# Designing a nanobody against CutA

The target was the divalent-cation tolerance protein CutA from Tepidimonas charontis.

Target sequence: MRLDPPNPSDPPGASIVVVLTTVAQRQQAQTLARALVEQRLAACAQIDAIESVYHWDGALQQEPEYRLWLKTTAERVPAAVAALRAQHPYTLPQIVVLAAQASTDYARWVGAQVQP

Starting nanobody, numbered sequentially along the chain: DVQLVESGGGSVQAGGSLRLSCAASGRTSSLHMMAWFRQAPGKEREFVVAILLQLDFISYADSVKGRFTISVDNAKDTVYLQMNSLKPEDTAVYYCAAYDLFSESGPVPSYWGLGTQVTVSS

Predicted starting complex, target first:
Amino acid sequence: MRLDPPNPSDPPGASIVVVLTTVAQRQQAQTLARALVEQRLAACAQIDAIESVYHWDGALQQEPEYRLWLKTTAERVPAAVAALRAQHPYTLPQIVVLAAQASTDYARWVGAQVQP
Amino acid sequence: DVQLVESGGGSVQAGGSLRLSCAASGRTSSLHMMAWFRQAPGKEREFVVAILLQLDFISYADSVKGRFTISVDNAKDTVYLQMNSLKPEDTAVYYCAAYDLFSESGPVPSYWGLGTQVTVSS
Repeated sequence: MRLDPPNPSDPPGASIVVVLTTVAQRQQAQTLARALVEQRLAACAQIDAIESVYHWDGALQQEPEYRLWLKTTAERVPAAVAALRAQHPYTLPQIVVLAAQASTDYARWVGAQVQP
Repeated sequence: DVQLVESGGGSVQAGGSLRLSCAASGRTSSLHMMAWFRQAPGKEREFVVAILLQLDFISYADSVKGRFTISVDNAKDTVYLQMNSLKPEDTAVYYCAAYDLFSESGPVPSYWGLGTQVTVSS
């Protein structure tokens, strides 16, 4: 734990990256989650059931999907995104990258878990 | 295509400072992330710092936190690495790298510069 004042160039707390993707079936989400964590591309992969509303084929669609929240670092993001693209069941997968602040201990744990 | 050209390397005594530049040209609007890597003789290339360009989100390797600062001049498509409190262990060739995260380039940077030498003497 740092006791010194924060460096002005550092963000408050520690930083992690969250990668989001969505699949149609729970088993697809589970398969991706295990693959990314086993390959140390994400420290944690969380799955939630969602409802998606969007236009497709000229009509408004509403259907259940499953969303993955992958916790990782900026260093590992390119490999995580590449692995998602390679293994994703959709032809046009949603892959969204978010910057996030986390507690120092959690960010350190994330960094340790995604060491190759 | 994108080309990356590093500059600003050189020799400095321990405790000194250097500022590296990485000028990007070509189709730079497709870039999502830029990074600096370094490679000392006989060692593997190691991560130094990355910036997620559109998010202004920066992540430093632990070995350089508090000493190095990355910044971006979007008007010039140039990334800078300010290196302060340099140590002999920072001696390496420093490479600028750029990513089109959502293209088919895979897990490695889409583009690399040729590198610039940094030498820190005791």

All structures and effects on binding described here were computed, not measured.

## The CDR2 and CDR3 loops

The first variant combined L55I, F57R and S59N in the binder's CDR2. L55 had packed against target L98 and A99, F57 had covered S15, I16, V17 and A99, and S59 had grazed A74. The modelled interaction got weaker, and no reliable pose emerged. A charged arginine may suit this largely nonpolar strand surface poorly, although its effect was not isolated.

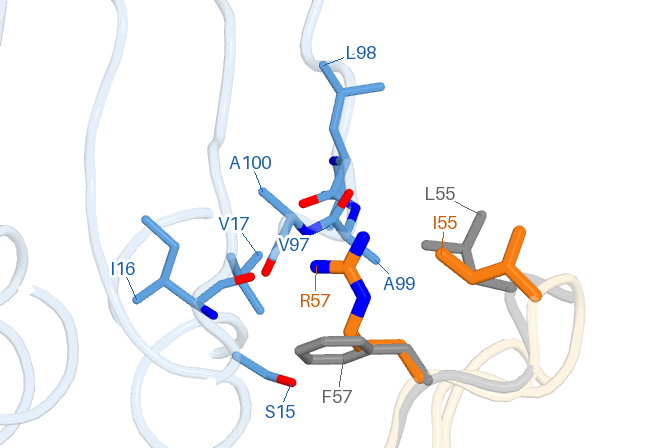
F57R and L55I laid onto the earlier pose near target V17, L98 and A99, with old side chains gray, new ones orange and target residues blue. Each close-up shows one of several predicted models, with close polar atoms joined by dashes; the text follows the consensus of the predictions, so the two can differ.

Next came L52M, F102I and G106F. Binder L52 had brushed target V17 and V97, and G106 had brushed P78 and A82. F102 had packed on V81, I95 and V97, with a backbone hydrogen bond to R85. The calculation disfavored this variant and could not place it confidently. Losing the ring at 102 was one possible cause.

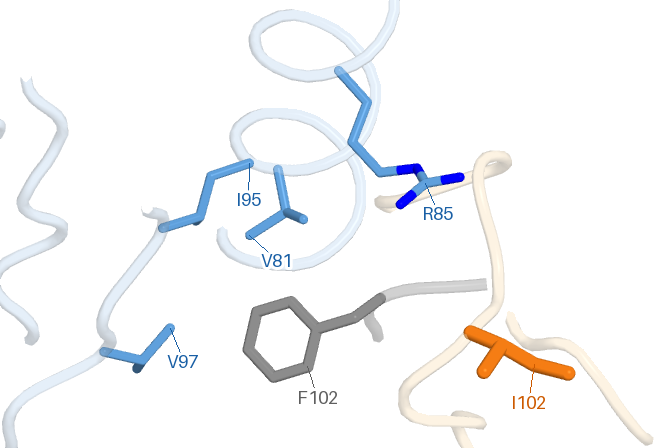
F102I laid onto the earlier pose near target V81, R85, I95 and V97.

F57L, F102W and G106S changed both of those phenylalanines and the glycine beside target P78 and A82. Computed binding stayed about level, so the starting design remained the current lead. L57 touched target S15, V17, A74 and A99, W102 preserved the old contacts, and S106 skimmed A82. Both sites seemed to tolerate another large hydrophobic residue, at least in this combination.

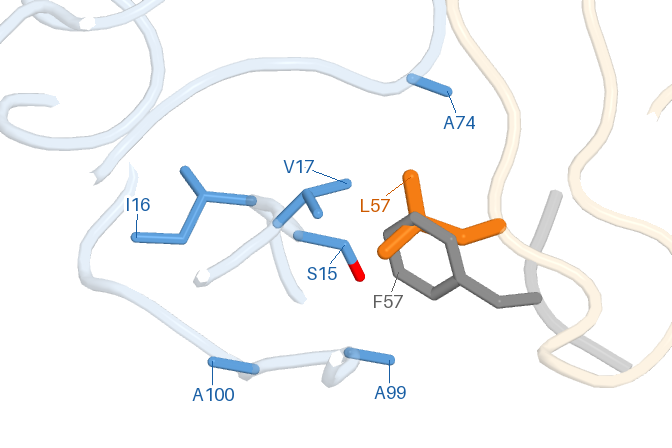
F57L near target S15, V17, A74 and A99.

## CDR2, between the target's strands and helix

L52F enlarged the binder leucine that had only just reached target V17 and V97. The modelled interaction got much stronger, and this variant became the current lead. F52 packed against V17, A74 and V77, probably filling space between strand and helix that leucine had left open. The pose also shifted. Binder L101 and G106 gained backbone hydrogen bonds to target R85, and S103 added a further bond to it, while F102 lost its V81 and R85 contacts and P107 left A79.

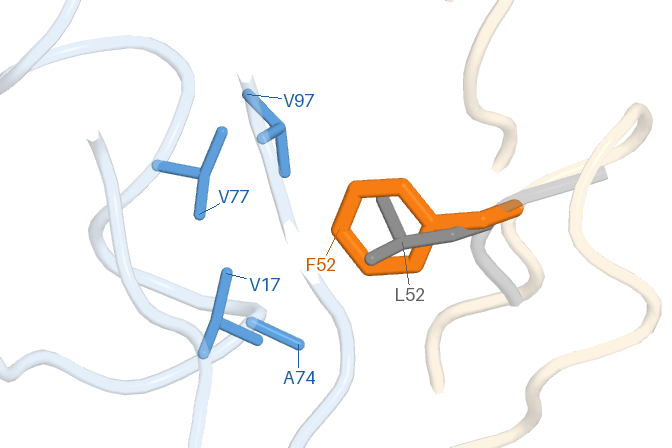
L52F among target V17, A74, V77 and V97.

I58R replaced a binder residue with no steady target contact. It underperformed in silico. R58 barely reached target S9, and the pose moved, restoring some earlier packing but breaking the three newly gained bonds to R85. That trade may explain the decline.

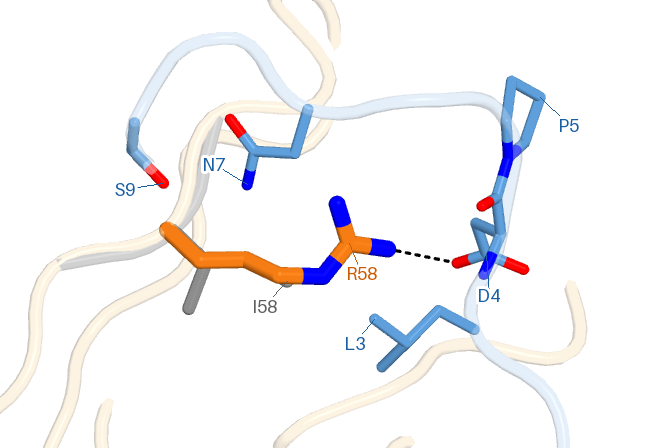
I58R near target D4, P5, N7 and S9.

A50Y put a large ring where the binder's alanine had lightly touched target A74. Computed binding went down sharply, leaving no dependable pose. There was probably too little room for tyrosine so close to the helix.

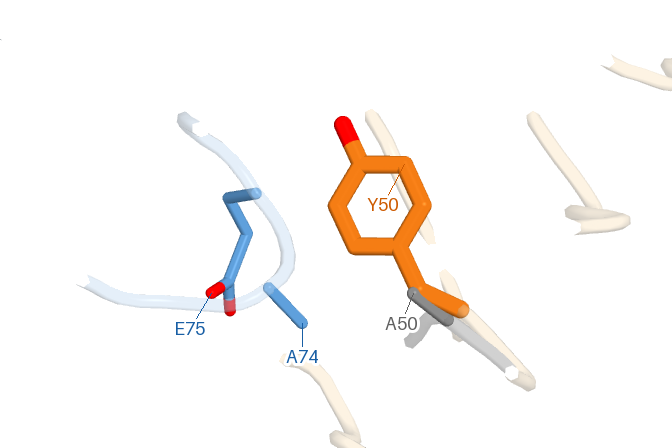
A50Y beside target A74 and E75.

Another variant carried L55P, S59R and Y99P. In the current lead, L55 grazed target V97 and A99, S59 grazed A74, and the binder's Y99 packed on P78. The calculation strongly disfavored the trio and found no convincing pose. Proline restricts the backbone and lacks an amide hydrogen, so either new proline could have distorted its loop.

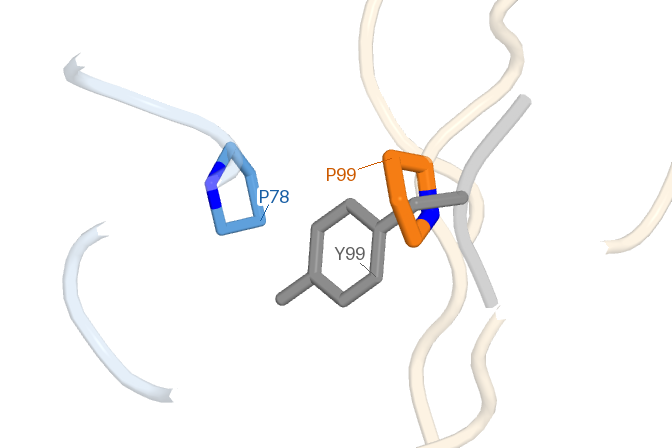
Y99P laid onto the earlier pose beside target P78.

I58P revisited the binder isoleucine that lacked a steady partner. The modelled interaction weakened. P58 made a backbone hydrogen bond to target S15, but the pose shifted: F52 traded A74 and V77 for A99, and F57 traded V17 for A100. The new contacts apparently could not make up for displacing these two rings.

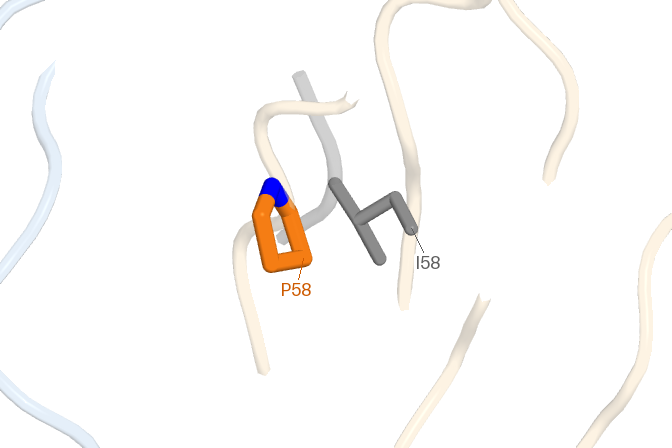
I58P, with no target residue close enough to draw.

## Around target R85 and the edges of the interface

A50I, S103Q and E104I were tried together. Binder A50 had skimmed target A74, S103 had hydrogen-bonded to R85, and E104 had brushed R85 and L92. This variant underperformed by a wide margin in silico. I50 packed on A74, and I104 packed on P78 and A82 and made a backbone bond to R85. In the shifted pose, however, Q103 hardly touched R85, and L101 and G106 lost their bonds to it. Extra hydrophobic contact seemed a poor substitute for that network.

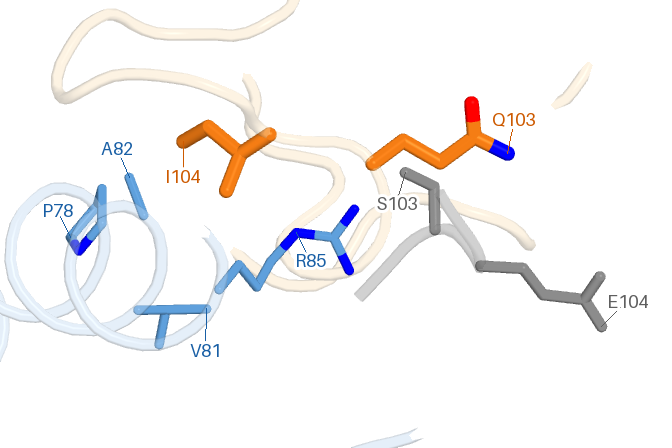
E104I and S103Q near target P78, V81, A82 and R85, with the old binder laid onto the new pose.

P109K changed a CDR3 proline that had no lasting contact with the target. Computed binding went up, and the replacement joined L52F in the current lead. K109 had no steady partner either, so the contacts did not explain the gain.

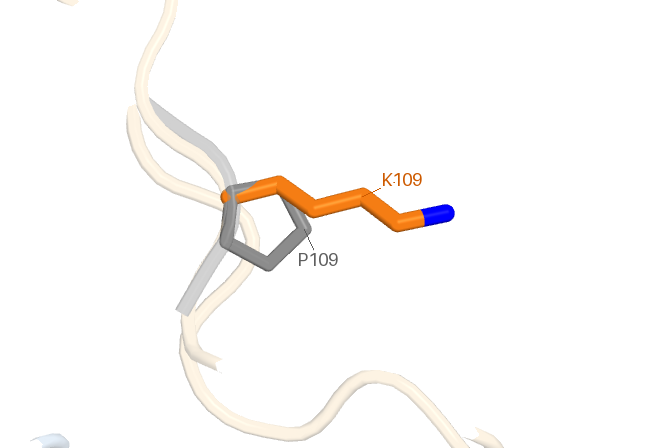
P109K, with no target residue within drawing range.

D56N, P107V and S110E followed. Binder D56 and S110 had made no steady contact, and P107 had only grazed target R85. The calculation favored this variant, and all three replacements were carried forward. The new residues touched the target no more than the old ones, and F102 lost its packing on V97. Loop shape or charge may have mattered, but no single replacement could be credited.

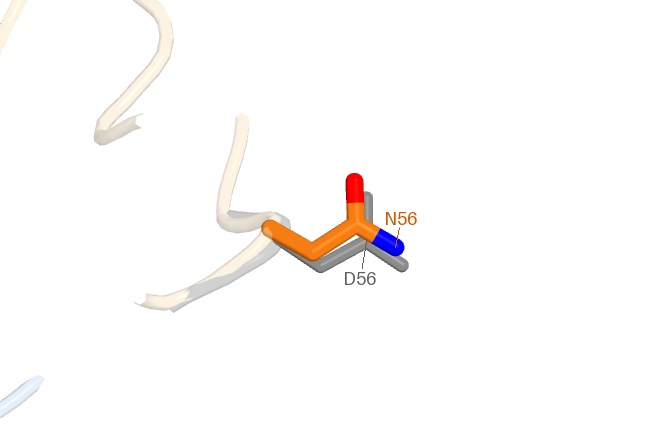
D56N, with no target residue near enough to show.

I58R was then tried on this updated lead, where the isoleucine still had no steady partner. The modelled interaction was essentially unchanged, and the replacement was not kept. The pose shifted and R58 formed a salt bridge with target D10. Exposed charge pairs often add little because water competes for both partners. Unlike before, no bonds to R85 were lost, which may be why the same replacement now cost nothing.

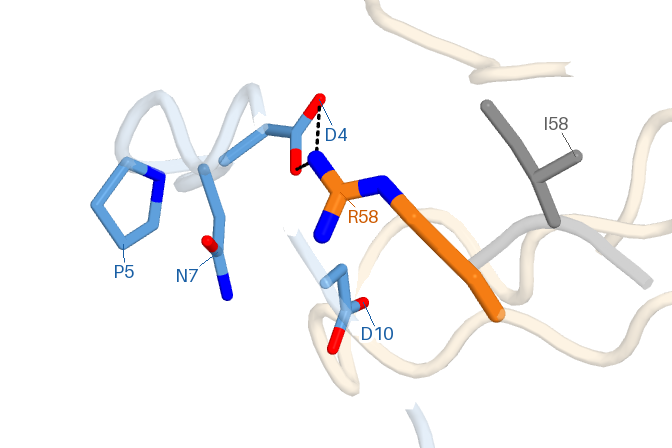
I58R near target D4, P5, N7 and D10.

## CDR3 along the target helix

Y99K, L101I and F102L altered a run of packing residues in the binder. Y99 had rested on target P78, L101 on V77 and P78 with a backbone bond to R85, and F102 on V81 and I95. Computed binding fell steeply, and no pose could be trusted. Removing two rings and adding a charge probably spoiled the fit to this nonpolar surface.

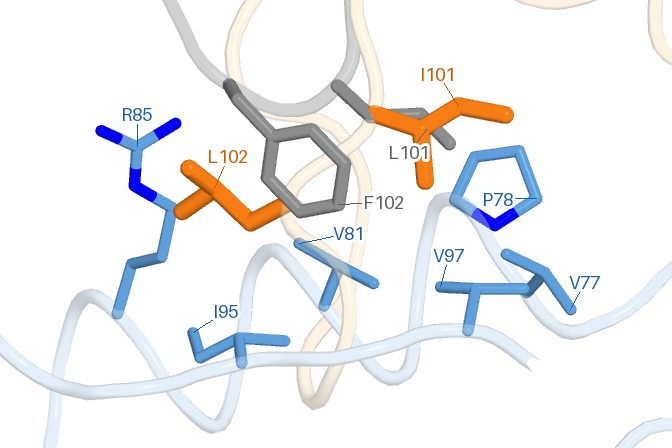
F102L and L101I laid onto the earlier pose near target V77, P78, V81 and I95.

F102L alone tested the binder ring lying against target V81 and I95. The modelled interaction got weaker. L102 kept I95 but not V81, and neighboring L101 lost its bond to R85. Leucine, though hydrophobic, appeared too small to span the site and steady the loop.

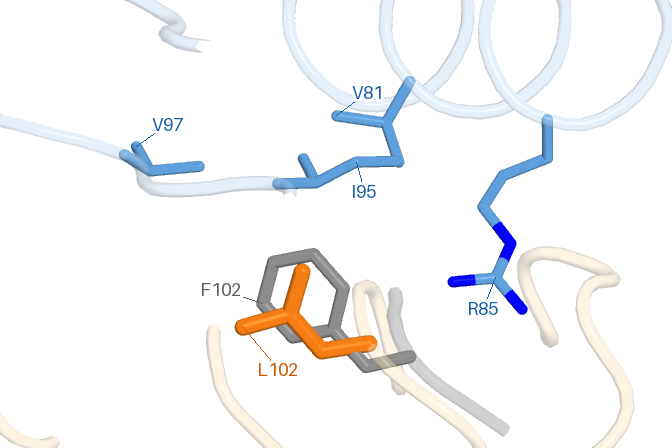
F102L near target V81, R85, I95 and V97.

F102Y, S103N and G106W changed that same ring and two binder residues with backbone bonds to target R85. The variant was disfavored by the calculation. Both bonds survived, and W106 added packing on R85, L92 and P93. Yet Y102 touched V97 instead of V81 and I95, and L101 lost V77. Contact gained at the rim may not have repaid what was lost on the helix.

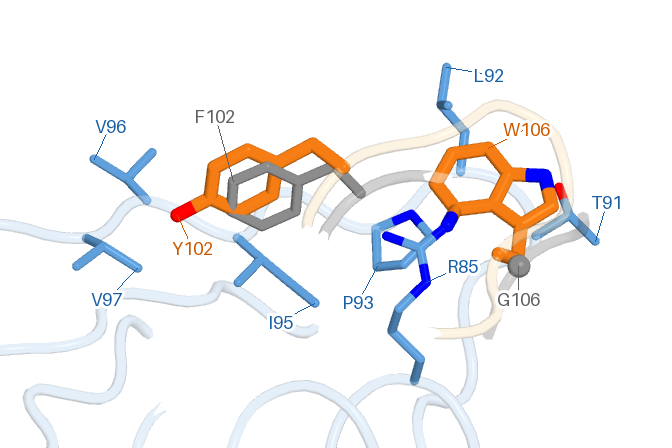
G106W and F102Y near target R85, L92, P93, I95 and V97.

L55G, L101H and G106R came as a set. Binder L55 had lightly touched target V97 and A99, L101 had packed on V77 and P78, and both L101 and G106 had made backbone bonds to R85. The set underperformed badly in silico, with no reliable pose. Polar histidine on a hydrophobic patch and arginine beside the positive R85 were both plausible causes.

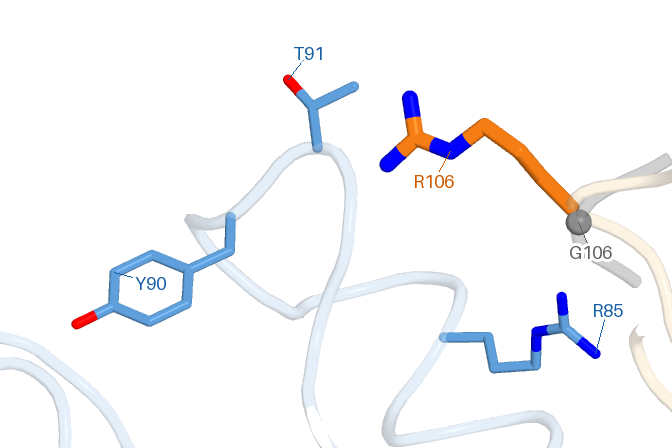
G106R laid onto the earlier pose near target R85, Y90 and T91.

V108K replaced a binder valine that packed on target V81 and A82. Computed binding went down. K108 made no steady contact, and although F102 regained V97, L101 and G106 lost their bonds to R85. Binder K109 also ended up close to that arginine's like charge. The valine had probably helped seat the loop on the helix.

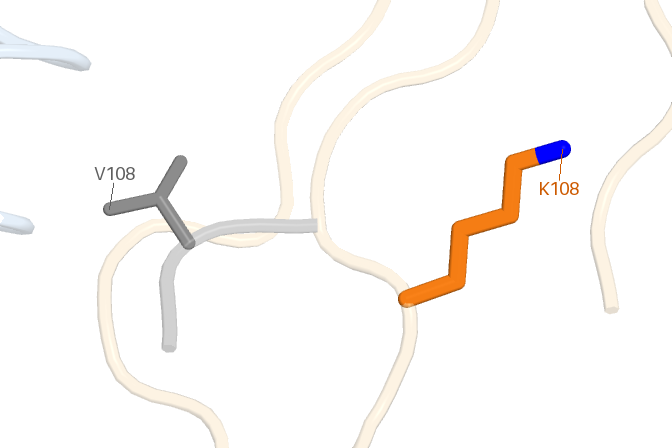
V108K, with the old binder laid onto the new pose and no target residue close enough to draw.

Y99W enlarged the binder ring resting on target P78. The calculation showed no real preference, so tyrosine stayed. W99 packed on the same proline, suggesting that either aromatic face could cover it.

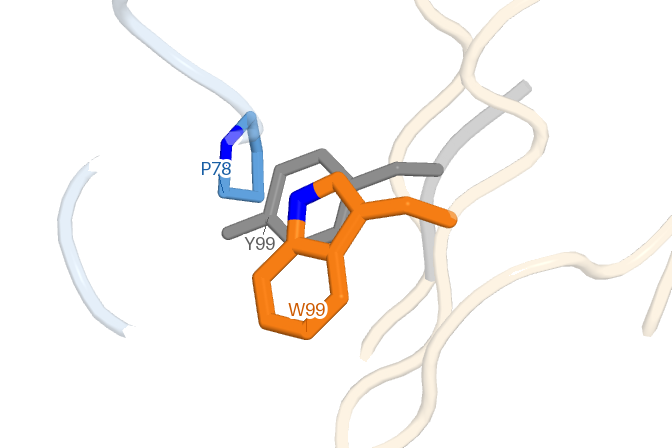
Y99W against target P78.

## What CutA asks of a binder

The best design carried L52F, D56N, P107V, P109K and S110E. It far outperformed the start in silico, and its interface was predicted with confidence.

Final sequence: DVQLVESGGGSVQAGGSLRLSCAASGRTSSLHMMAWFRQAPGKEREFVVAIFLQLNFISYADSVKGRFTISVDNAKDTVYLQMNSLKPEDTAVYYCAAYDLFSESGVVKEYWGLGTQVTVSS

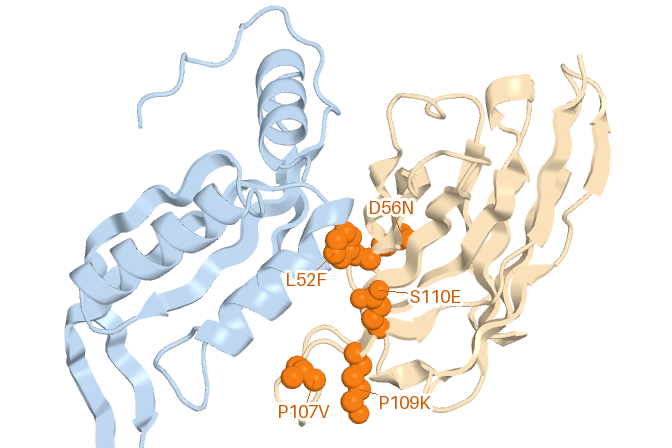
The final complex, with the target pale blue, the binder pale orange and side chains that differ from the start as orange spheres.

The predictions favored broad hydrophobic coverage of the target's helix and neighboring strands. The clearest gain came from phenylalanine at binder position 52, bridging target V17, A74 and V77. Position 57 suited a large nonpolar side chain over S15, V17 and A99. Along the helix, the preferred arrangement had an aromatic residue at binder 99 on P78, leucine at 101 on V77 and P78, phenylalanine at 102 on V81 and I95, and valine at 108 on V81 and A82. Binder M33 and F47, never varied, packed on target P78 and E75.

The main polar anchor was target R85, held by backbone hydrogen bonds from binder L101, S103 and G106. Variants that lost any of these bonds had weaker computed binding. Replacements at the binder's periphery also helped in the model, for reasons the contacts did not reveal.

The calculations argued against bulk at binder position 50, proline at 58, a smaller side chain at 102 and lysine at 108. New contacts at the rim were not favored when they came at the expense of the central packing or the hold on target R85.